# Side chains at the interface of a minibinder and a DUF7344 protein

Our target is a DUF7344 domain-containing protein from Haloarculaceae, and the sequence we use may be just one domain of it.

Target sequence: MVELDRVYRALAAEERRLALACLDHHRQLTLPDLAELVVERQYDTGVAALSGEQLRDTYFRLYHTHIPLLEECGLVQYSQEDDLVAATDRLQTALDSVEENVERLRAFPTDSIGE

The site is mostly helical. It includes the target's P32, D33 and E36, a stretch from V47 through a short loop to R56, and the aromatic residues Y59, F60 and Y63. Strands contribute T30 and D83.

We start from this 94-residue minibinder: SEEEREEVLEEIMGILLGYIQRNEKDEAALRRLRSIIENAPSKREAVRQMLEAVGPDASELVAALDEIDVTHVYSAAKHGVERRLARLEEARRQ

This is the structural model for those sequences.
């Protein structure tokens, strides 16, 4: 059984949330394609020169850290033979929960900036 | 050691992905890499030929290829090349 604390810790990193959003949309991605999408969204540069080092580092953070954490929580399934990451049904539930909580916090603004 | 193999793997990946990214609009360079990928007799040979094609003599890295699992490097390079060629082809159809 996966504890709720583990799920929230897994969701506490922007790079993991970007990866989950990409997988929620595409359902399956090879790890190289996922890394490219994450880098593109993380830097939001479209035309800025993404370096091979940025892509490599993101690929290996996904491979060594992020994908194992997400798989442990049951959010993704990773096939090492095919280098393929697939979304699970739990992934969408987790993302919906995060979006719902963010909307609830916006309902209770501490100041006027959150508009 | 396993740490040394991982460092070599990461270095090779950085070199190949760096070249692919720097040449993302150079269709001829990308097609050369795709041809290597399509015609090489193995993933290891594809990686070797790509390393030779993209830069200065990397003889230490090429020599180390027999000691590492090239699956991740091959996967990353192949999909990087294919994704960029698809973008270039799509742009032309506009």
């Amino acid at each position: 059984m996966v504890e709720l604390d583990r799920v929230y810790r897994a969701l506490a990193a922007e790079e993991r949330r970007l990866a989950l959003a990409c997988l929620d949309h595409h359902r399956q991605l090879t790890l190289p394609d996922l890394a490219e999408l994450v880098v593109e969204r993380q830097y939001d540069t479209g035309v800025a020169a993404l370096s091979g080092e940025q892509l490599r580092d993101t690929y290996f953070r996904l491979y060594h850290t992020h994908i194992p954490l997400l798989e442990e929580c049951g959010l993704v399934q990773y096939s090492q033979e095919d280098d393929l990451v697939a979304a699970t049904d739990r992934l969408q539930t987790a993302l919906d929960s995060v979006e719902e909580n963010v909307e609830r916090l916006r309902a209770f603004p501490t100041d006027s900036i959150g508009e | 050691s396993e740490e040394e193999r991982e460092e070599v793997l990461e270095e090779i990946m950085g070199i190949l992905l760096g070249y692919i990214q720097r040449n993302e609009k150079d269709e001829a360079a990308l097609r050369r890499l795709r041809s290597i990928i399509e015609n090489a007799p193995s993933k290891r040979e594809a990686v070797r030929q790509m390393l030779e094609a993209v830069g200065p003599d990397a003889s230490e890295l090429v020599a180390a290829l027999d000691e590492i699992d090239v699956t991740h490097v091959y996967s990353a390079a192949k999909h990087g090349v294919e994704r960029r060629l698809a973008r270039l082809e799509e742009a032309r159809r506009q």

It meets the target with helices 1 and 5. We compare each candidate with the reference, meaning the best design so far. Every structure and outcome here is computed, and binding has not been measured.

## The middle of helix 1 and the face of helix 5

We begin with G14→Q in binder helix 1, a large predicted loss. The glycine only grazes the target's G52 and R56, and with glutamine the binder has no reliable placement. Perhaps the helices come too close here to admit a side chain.

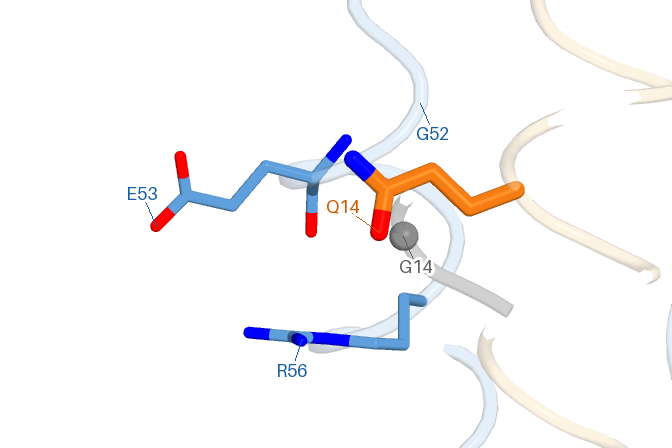
G14→Q, with the old residue in gray, the new one in orange, and target G52, E53 and R56 in blue. The close-ups each come from a single predicted structure, whose polar contacts are dashed; the text counts only contacts that most of the models share.

A76→I, in helix 5, is predicted to weaken binding. Alanine rests against the target's P32. The variant's position is uncertain, but a branched isoleucine may crowd that rigid ring.

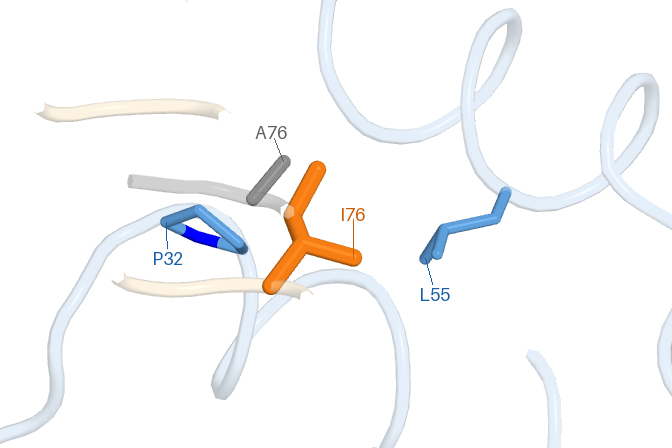
A76→I with target P32 and L55.

Back in helix 1, G14→E is predicted to destabilize the complex greatly, and no dependable arrangement emerges. Glutamate could in principle pair with the target's R56, yet it fares like neutral glutamine, which suggests that the problem is space.

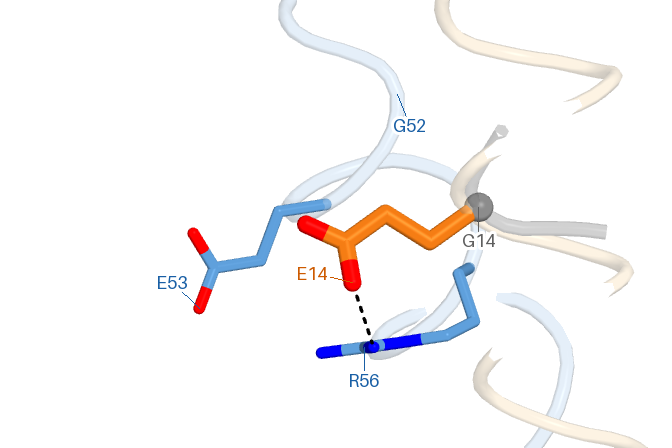
G14→E with target G52, E53 and R56.

The next candidate combines L17→Y, H72→S and H79→S, for a large predicted loss. In the reference, L17 lies against target G52 and L55, and H79 against T30, while H72 hydrogen-bonds to Y59 and nestles against Y59 and Y63. Serines would cover less surface and tyrosine needs more room, but we have no trustworthy structure and cannot separate the effects.

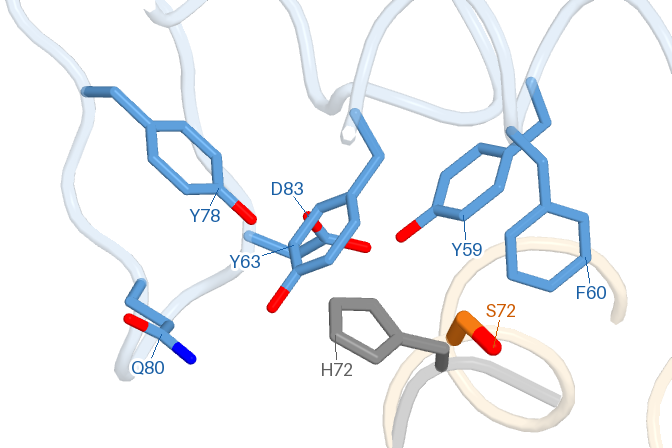
H72→S with target Y59, F60, Y63, Y78, Q80 and D83.

## Helix 5 and the acidic patch

R84→D is predicted to weaken binding sharply. This binder arginine forms a salt bridge with the target's E36. The variant cannot be placed with confidence, but aspartate would plausibly turn that attraction into repulsion.

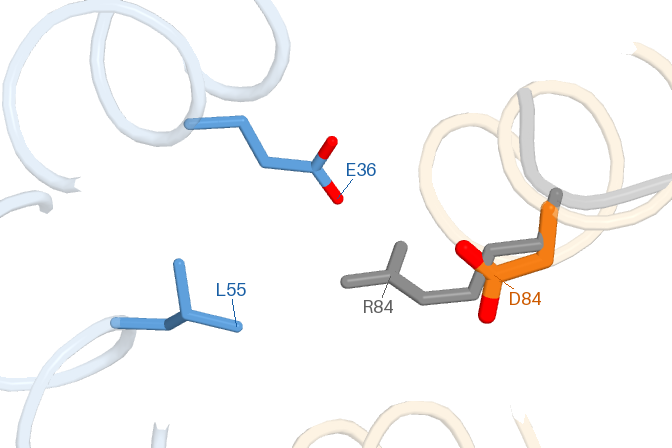
R84→D, laid onto the reference pose, with target E36 and L55.

One turn along, R87→K brings a large predicted loss. Arginine bridges to the target's E36 and E40, whereas the lysine variant finds no convincing fit. Lysine keeps the charge, though with less reach and fewer hydrogen-bond donors; the contacts alone do not explain so large an effect.

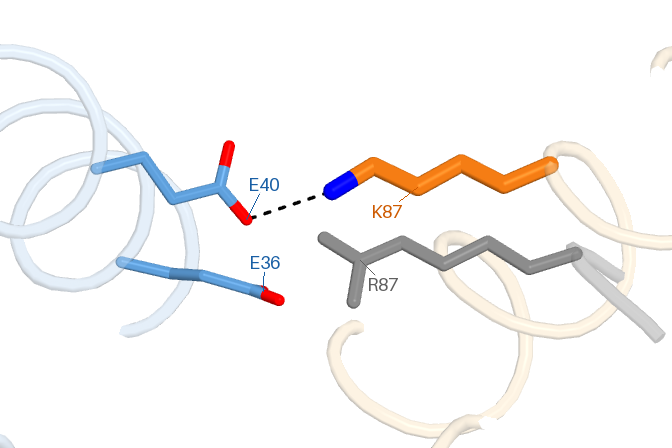
R87→K with target E36 and E40.

## Helix 1 and the loop beyond it

E24→R, in the binder loop after helix 1, is predicted to strengthen binding greatly. Glutamate has no lasting partner, while arginine lies against the target's A48 and hydrogen-bonds to its backbone. The longer side chain seems to extend the interface at its edge. This candidate becomes the reference.

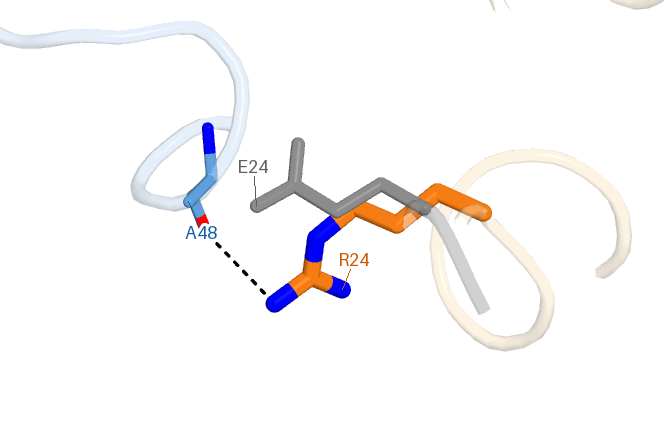
E24→R with target A48.

With L9→V in helix 1 we get a predicted gain. Leucine presses against the target's F60; the shorter valine only brushes it, and binder H72 now reaches that ring too. Trimming one side chain may let another settle closer. We carry V9 forward alongside R24.

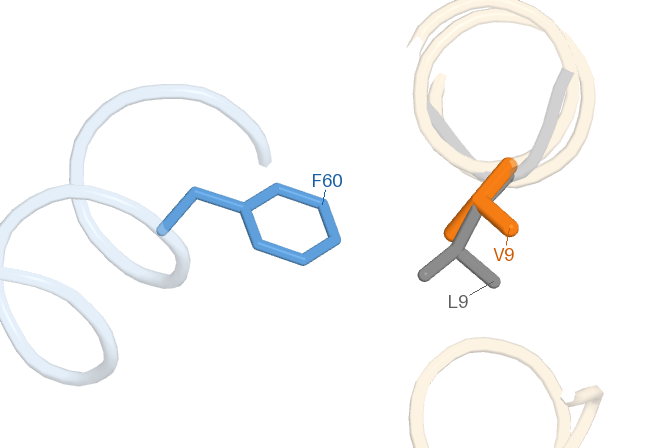
L9→V with target F60.

Q21→L, near the end of that helix, leaves predicted binding about the same. Glutamine touches the target's L50 and hydrogen-bonds to its backbone. Leucine gives up the bond but covers both L50 and S51, possibly an even trade. Meanwhile, target R56 loses contact with binder L17 and gains it with E10. We keep the reference.

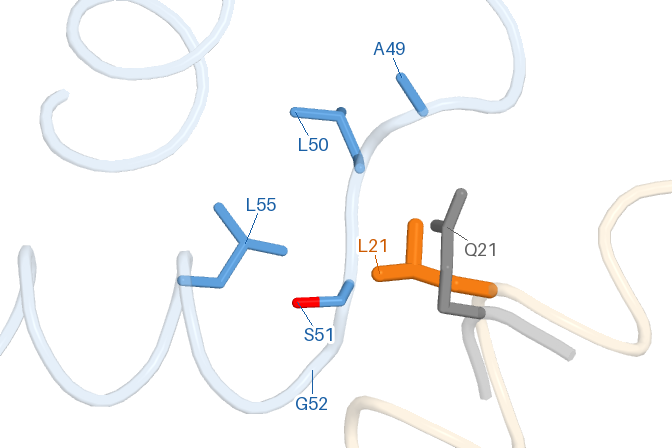
Q21→L with target A49, L50, S51, G52 and L55.

## Helix 5 and the supporting helices

Together, S35→D, H72→D and S75→K are predicted to destabilize the complex severely. Binder S35, in helix 2, has no regular target contact. H72 sits among target Y59, F60 and Y63, and S75 hydrogen-bonds to target D83. Burying a carboxylate among those rings could be costly, although the variant's pose is unresolved and no replacement can be singled out.

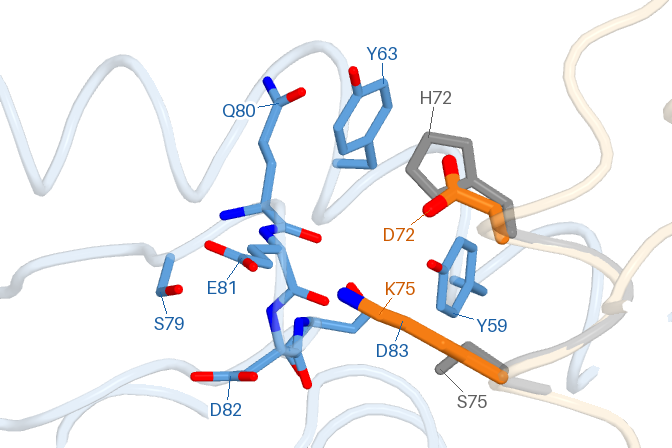
H72→D and S75→K, laid onto the reference pose, with target Y59, Y63 and S79 through D83.

E67→R, in binder helix 4, makes essentially no difference to predicted binding. Neither side chain holds on to the target, which probably explains why the charge reversal is tolerated. The reference stands.

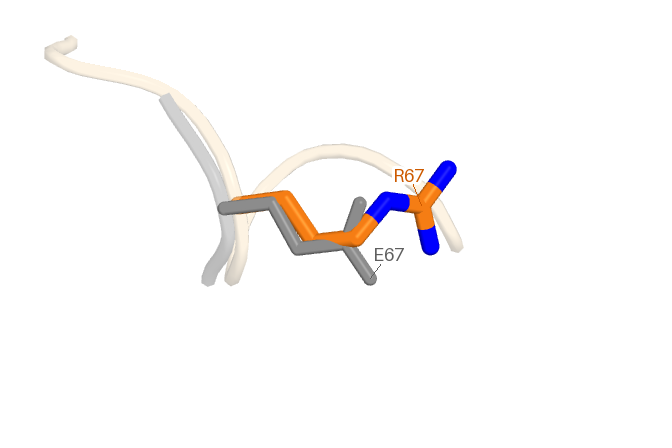
E67→R, with no target residue near enough to draw.

Now take H72→N, R83→K and R87→Q, which together are predicted to weaken binding. Asparagine keeps the hydrogen bond to target Y59 but no longer reaches F60. Lysine forms salt bridges with target D33 and E36, while glutamine gives up those that R87 makes with E36 and E40.

Elsewhere, binder H79 gains hydrogen bonds to target T30 and D33, and binder E10 meets R56. However, binder L17 leaves target G52 and R56, and S75 loses its hydrogen bond to target D83. The new contacts apparently do not repay the lost ones.

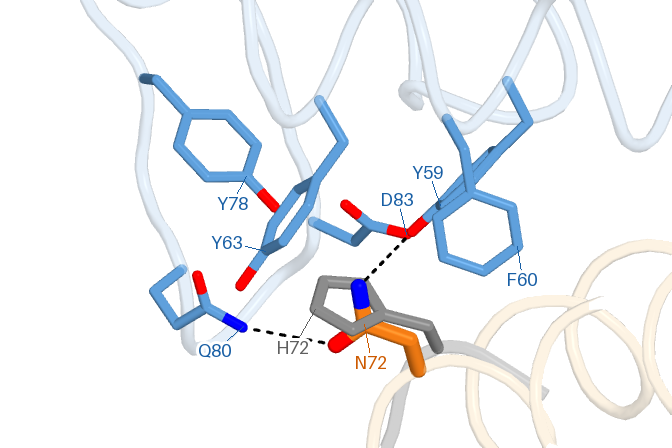
H72→N with target Y59, F60, Y63, Y78, Q80 and D83.

K43→H, A76→F and R83→Y give a large predicted loss. In the reference, K43 in helix 3 has no steady target partner, A76 meets target P32, and R83 pairs with target E36. Phenylalanine may crowd the proline, as suspected for isoleucine, and tyrosine removes a positive charge. Either could matter, and the modelled complex is too uncertain to say more.

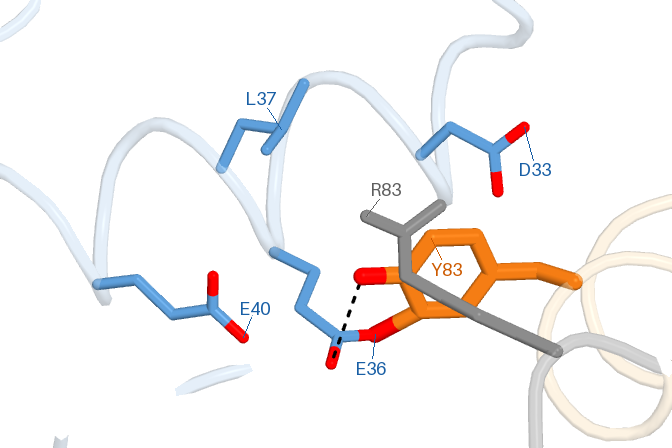
R83→Y with target D33, E36, L37 and E40.

## Across both contact helices and the loop

The combination of M13→R, H72→Y and R87→L is predicted to weaken binding greatly. Binder M13 lies across target R56, Y59 and F60, so arginine there would bring like charges together. Tyrosine might overfill the space H72 occupies, and leucine cannot form R87's salt bridges. With no credible placement, these remain possibilities.

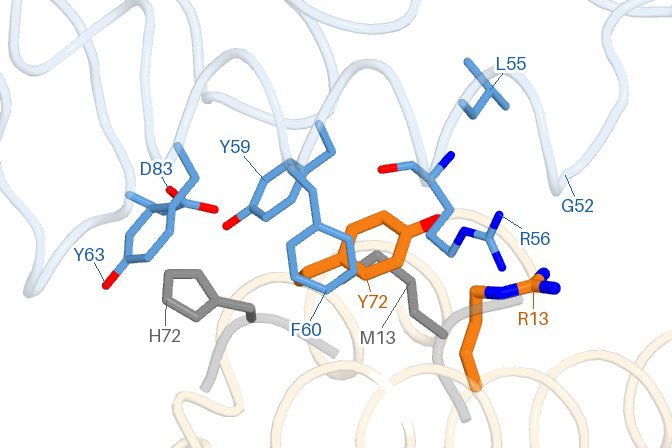
H72→Y and M13→R with target G52, L55, R56, Y59, F60, Y63 and D83.

Q21→L, R24→M and E67→R together are predicted to stabilize the complex. Leucine again trades a hydrogen bond for contact with target L50 and S51. In the current reference, R24 no longer holds the target steadily, whereas methionine settles against target V47 and A48. R67 still has no consistent partner.

Binder E10 and R83 also gain contact with target R56 and D33, respectively, while binder L17 leaves G52 and R87 loses its salt bridges. The replacements at 21 and 67 are each neutral alone, which points toward methionine's nonpolar contact, though it may depend on its companions. All three enter the reference.

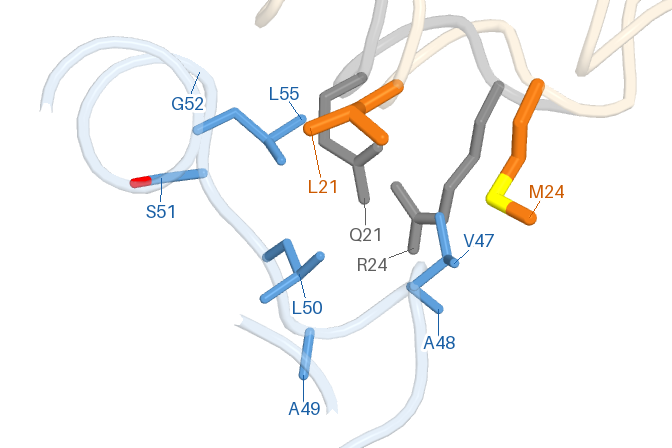
Q21→L and R24→M with target V47 through G52 and L55.

For G14→S, H79→M and R83→K, the result is a large predicted loss. In the reference, G14 skims target G52 and R56, H79 rests on T30 and P32, and R83 bridges to D33 and E36. The variant has no well-defined pose. Crowding at position 14 would fit the earlier candidates, but the other replacements may contribute.

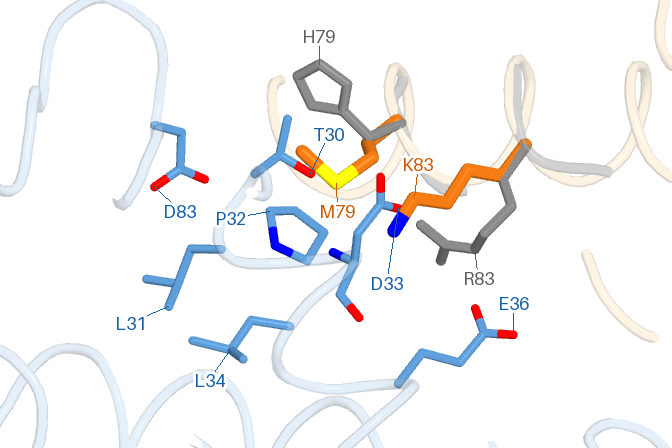
R83→K and H79→M, laid onto the reference pose, with target T30 through L34, E36 and D83.

## Charged and polar positions on helix 5

R87→E is predicted to destabilize the complex strongly, leaving its arrangement in doubt. Binder R87 has no persistent contact in this reference, so a broken salt bridge is not the explanation. A negative charge near the target's E36 may be unfavorable even at a distance.

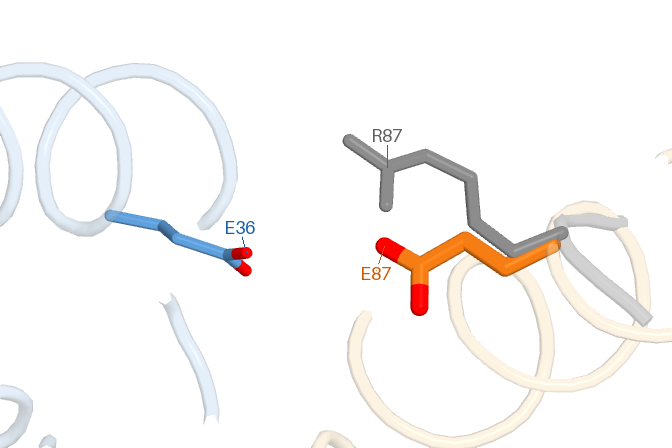
R87→E, laid onto the reference pose, with target E36.

R83→I produces a large predicted loss. The binder's arginine lies along target D33 and E36 and forms salt bridges with both. We cannot place the variant reliably, but a short, uncharged isoleucine would presumably leave those carboxylates less well compensated.

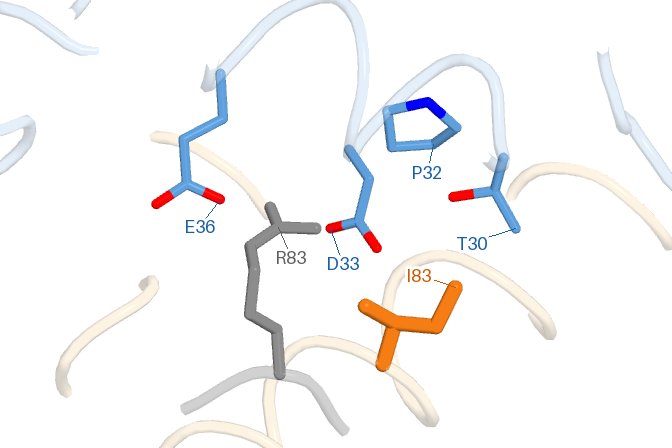
R83→I with target T30, P32, D33 and E36.

With H72→M, binding is predicted to weaken greatly. Histidine hydrogen-bonds to target Y59 while fitting against Y59, F60 and Y63. Where methionine would sit is unclear, but its flexible, nonpolar chain probably cannot supply both the fit and the bond.

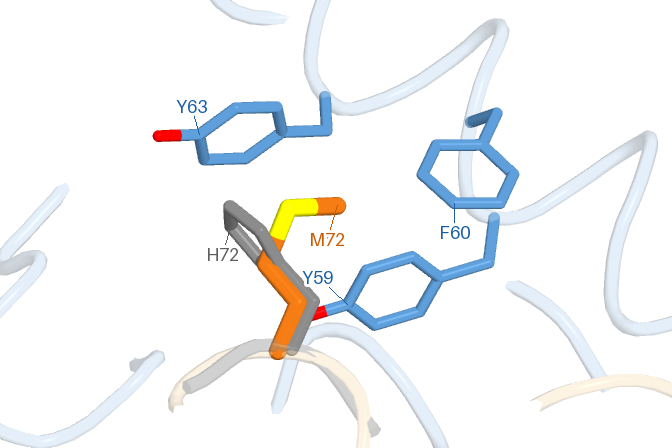
H72→M with target Y59, F60 and Y63.

## The whole interface

The best design carries L9→V, Q21→L, E24→M and E67→R. Its interface is modelled with confidence, and it represents a large predicted gain over the start.

Its sequence: SEEEREEVVEEIMGILLGYILRNMKDEAALRRLRSIIENAPSKREAVRQMLEAVGPDASELVAALDRIDVTHVYSAAKHGVERRLARLEEARRQ

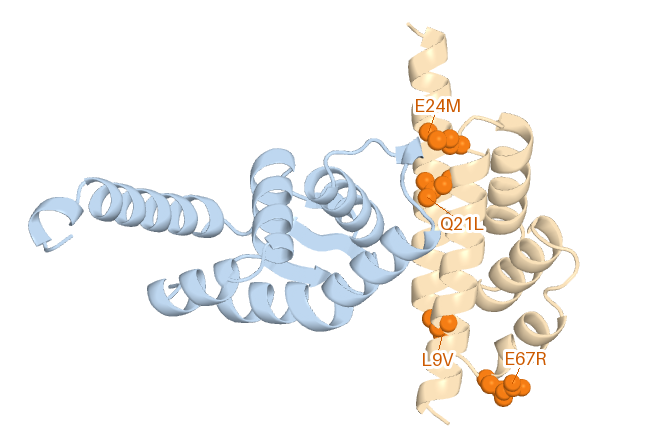
The final complex, with the target pale blue, the binder pale orange, and side chains that differ from the start as orange spheres.

So what does this target want? Along binder helix 1, the predictions favor mostly nonpolar contact: a modest valine at 9 against target F60, methionine at 13 across R56, Y59 and F60, and leucine at 17 on L55. Binder E10 adds contact with target R56 and F60, and glycine at 14 appears to allow a close approach. Position 21 accepts glutamine or leucine, and position 24 favors a long side chain that reaches target A48, with methionine in the best combination.

On helix 5, they favor histidine at 72 among the target's aromatic rings. The best design also keeps serine at 75 for target D83 and histidine at 79 against T30 and P32, though neither is varied alone. Position 76 does best small, with arginines at 83, 84 and 87 toward the acidic patch.

The predictions argue against bulk at binder positions 14 and 76, against replacing H72, and against putting acidic or nonpolar residues in place of those arginines. At 87, even lysine is disfavored.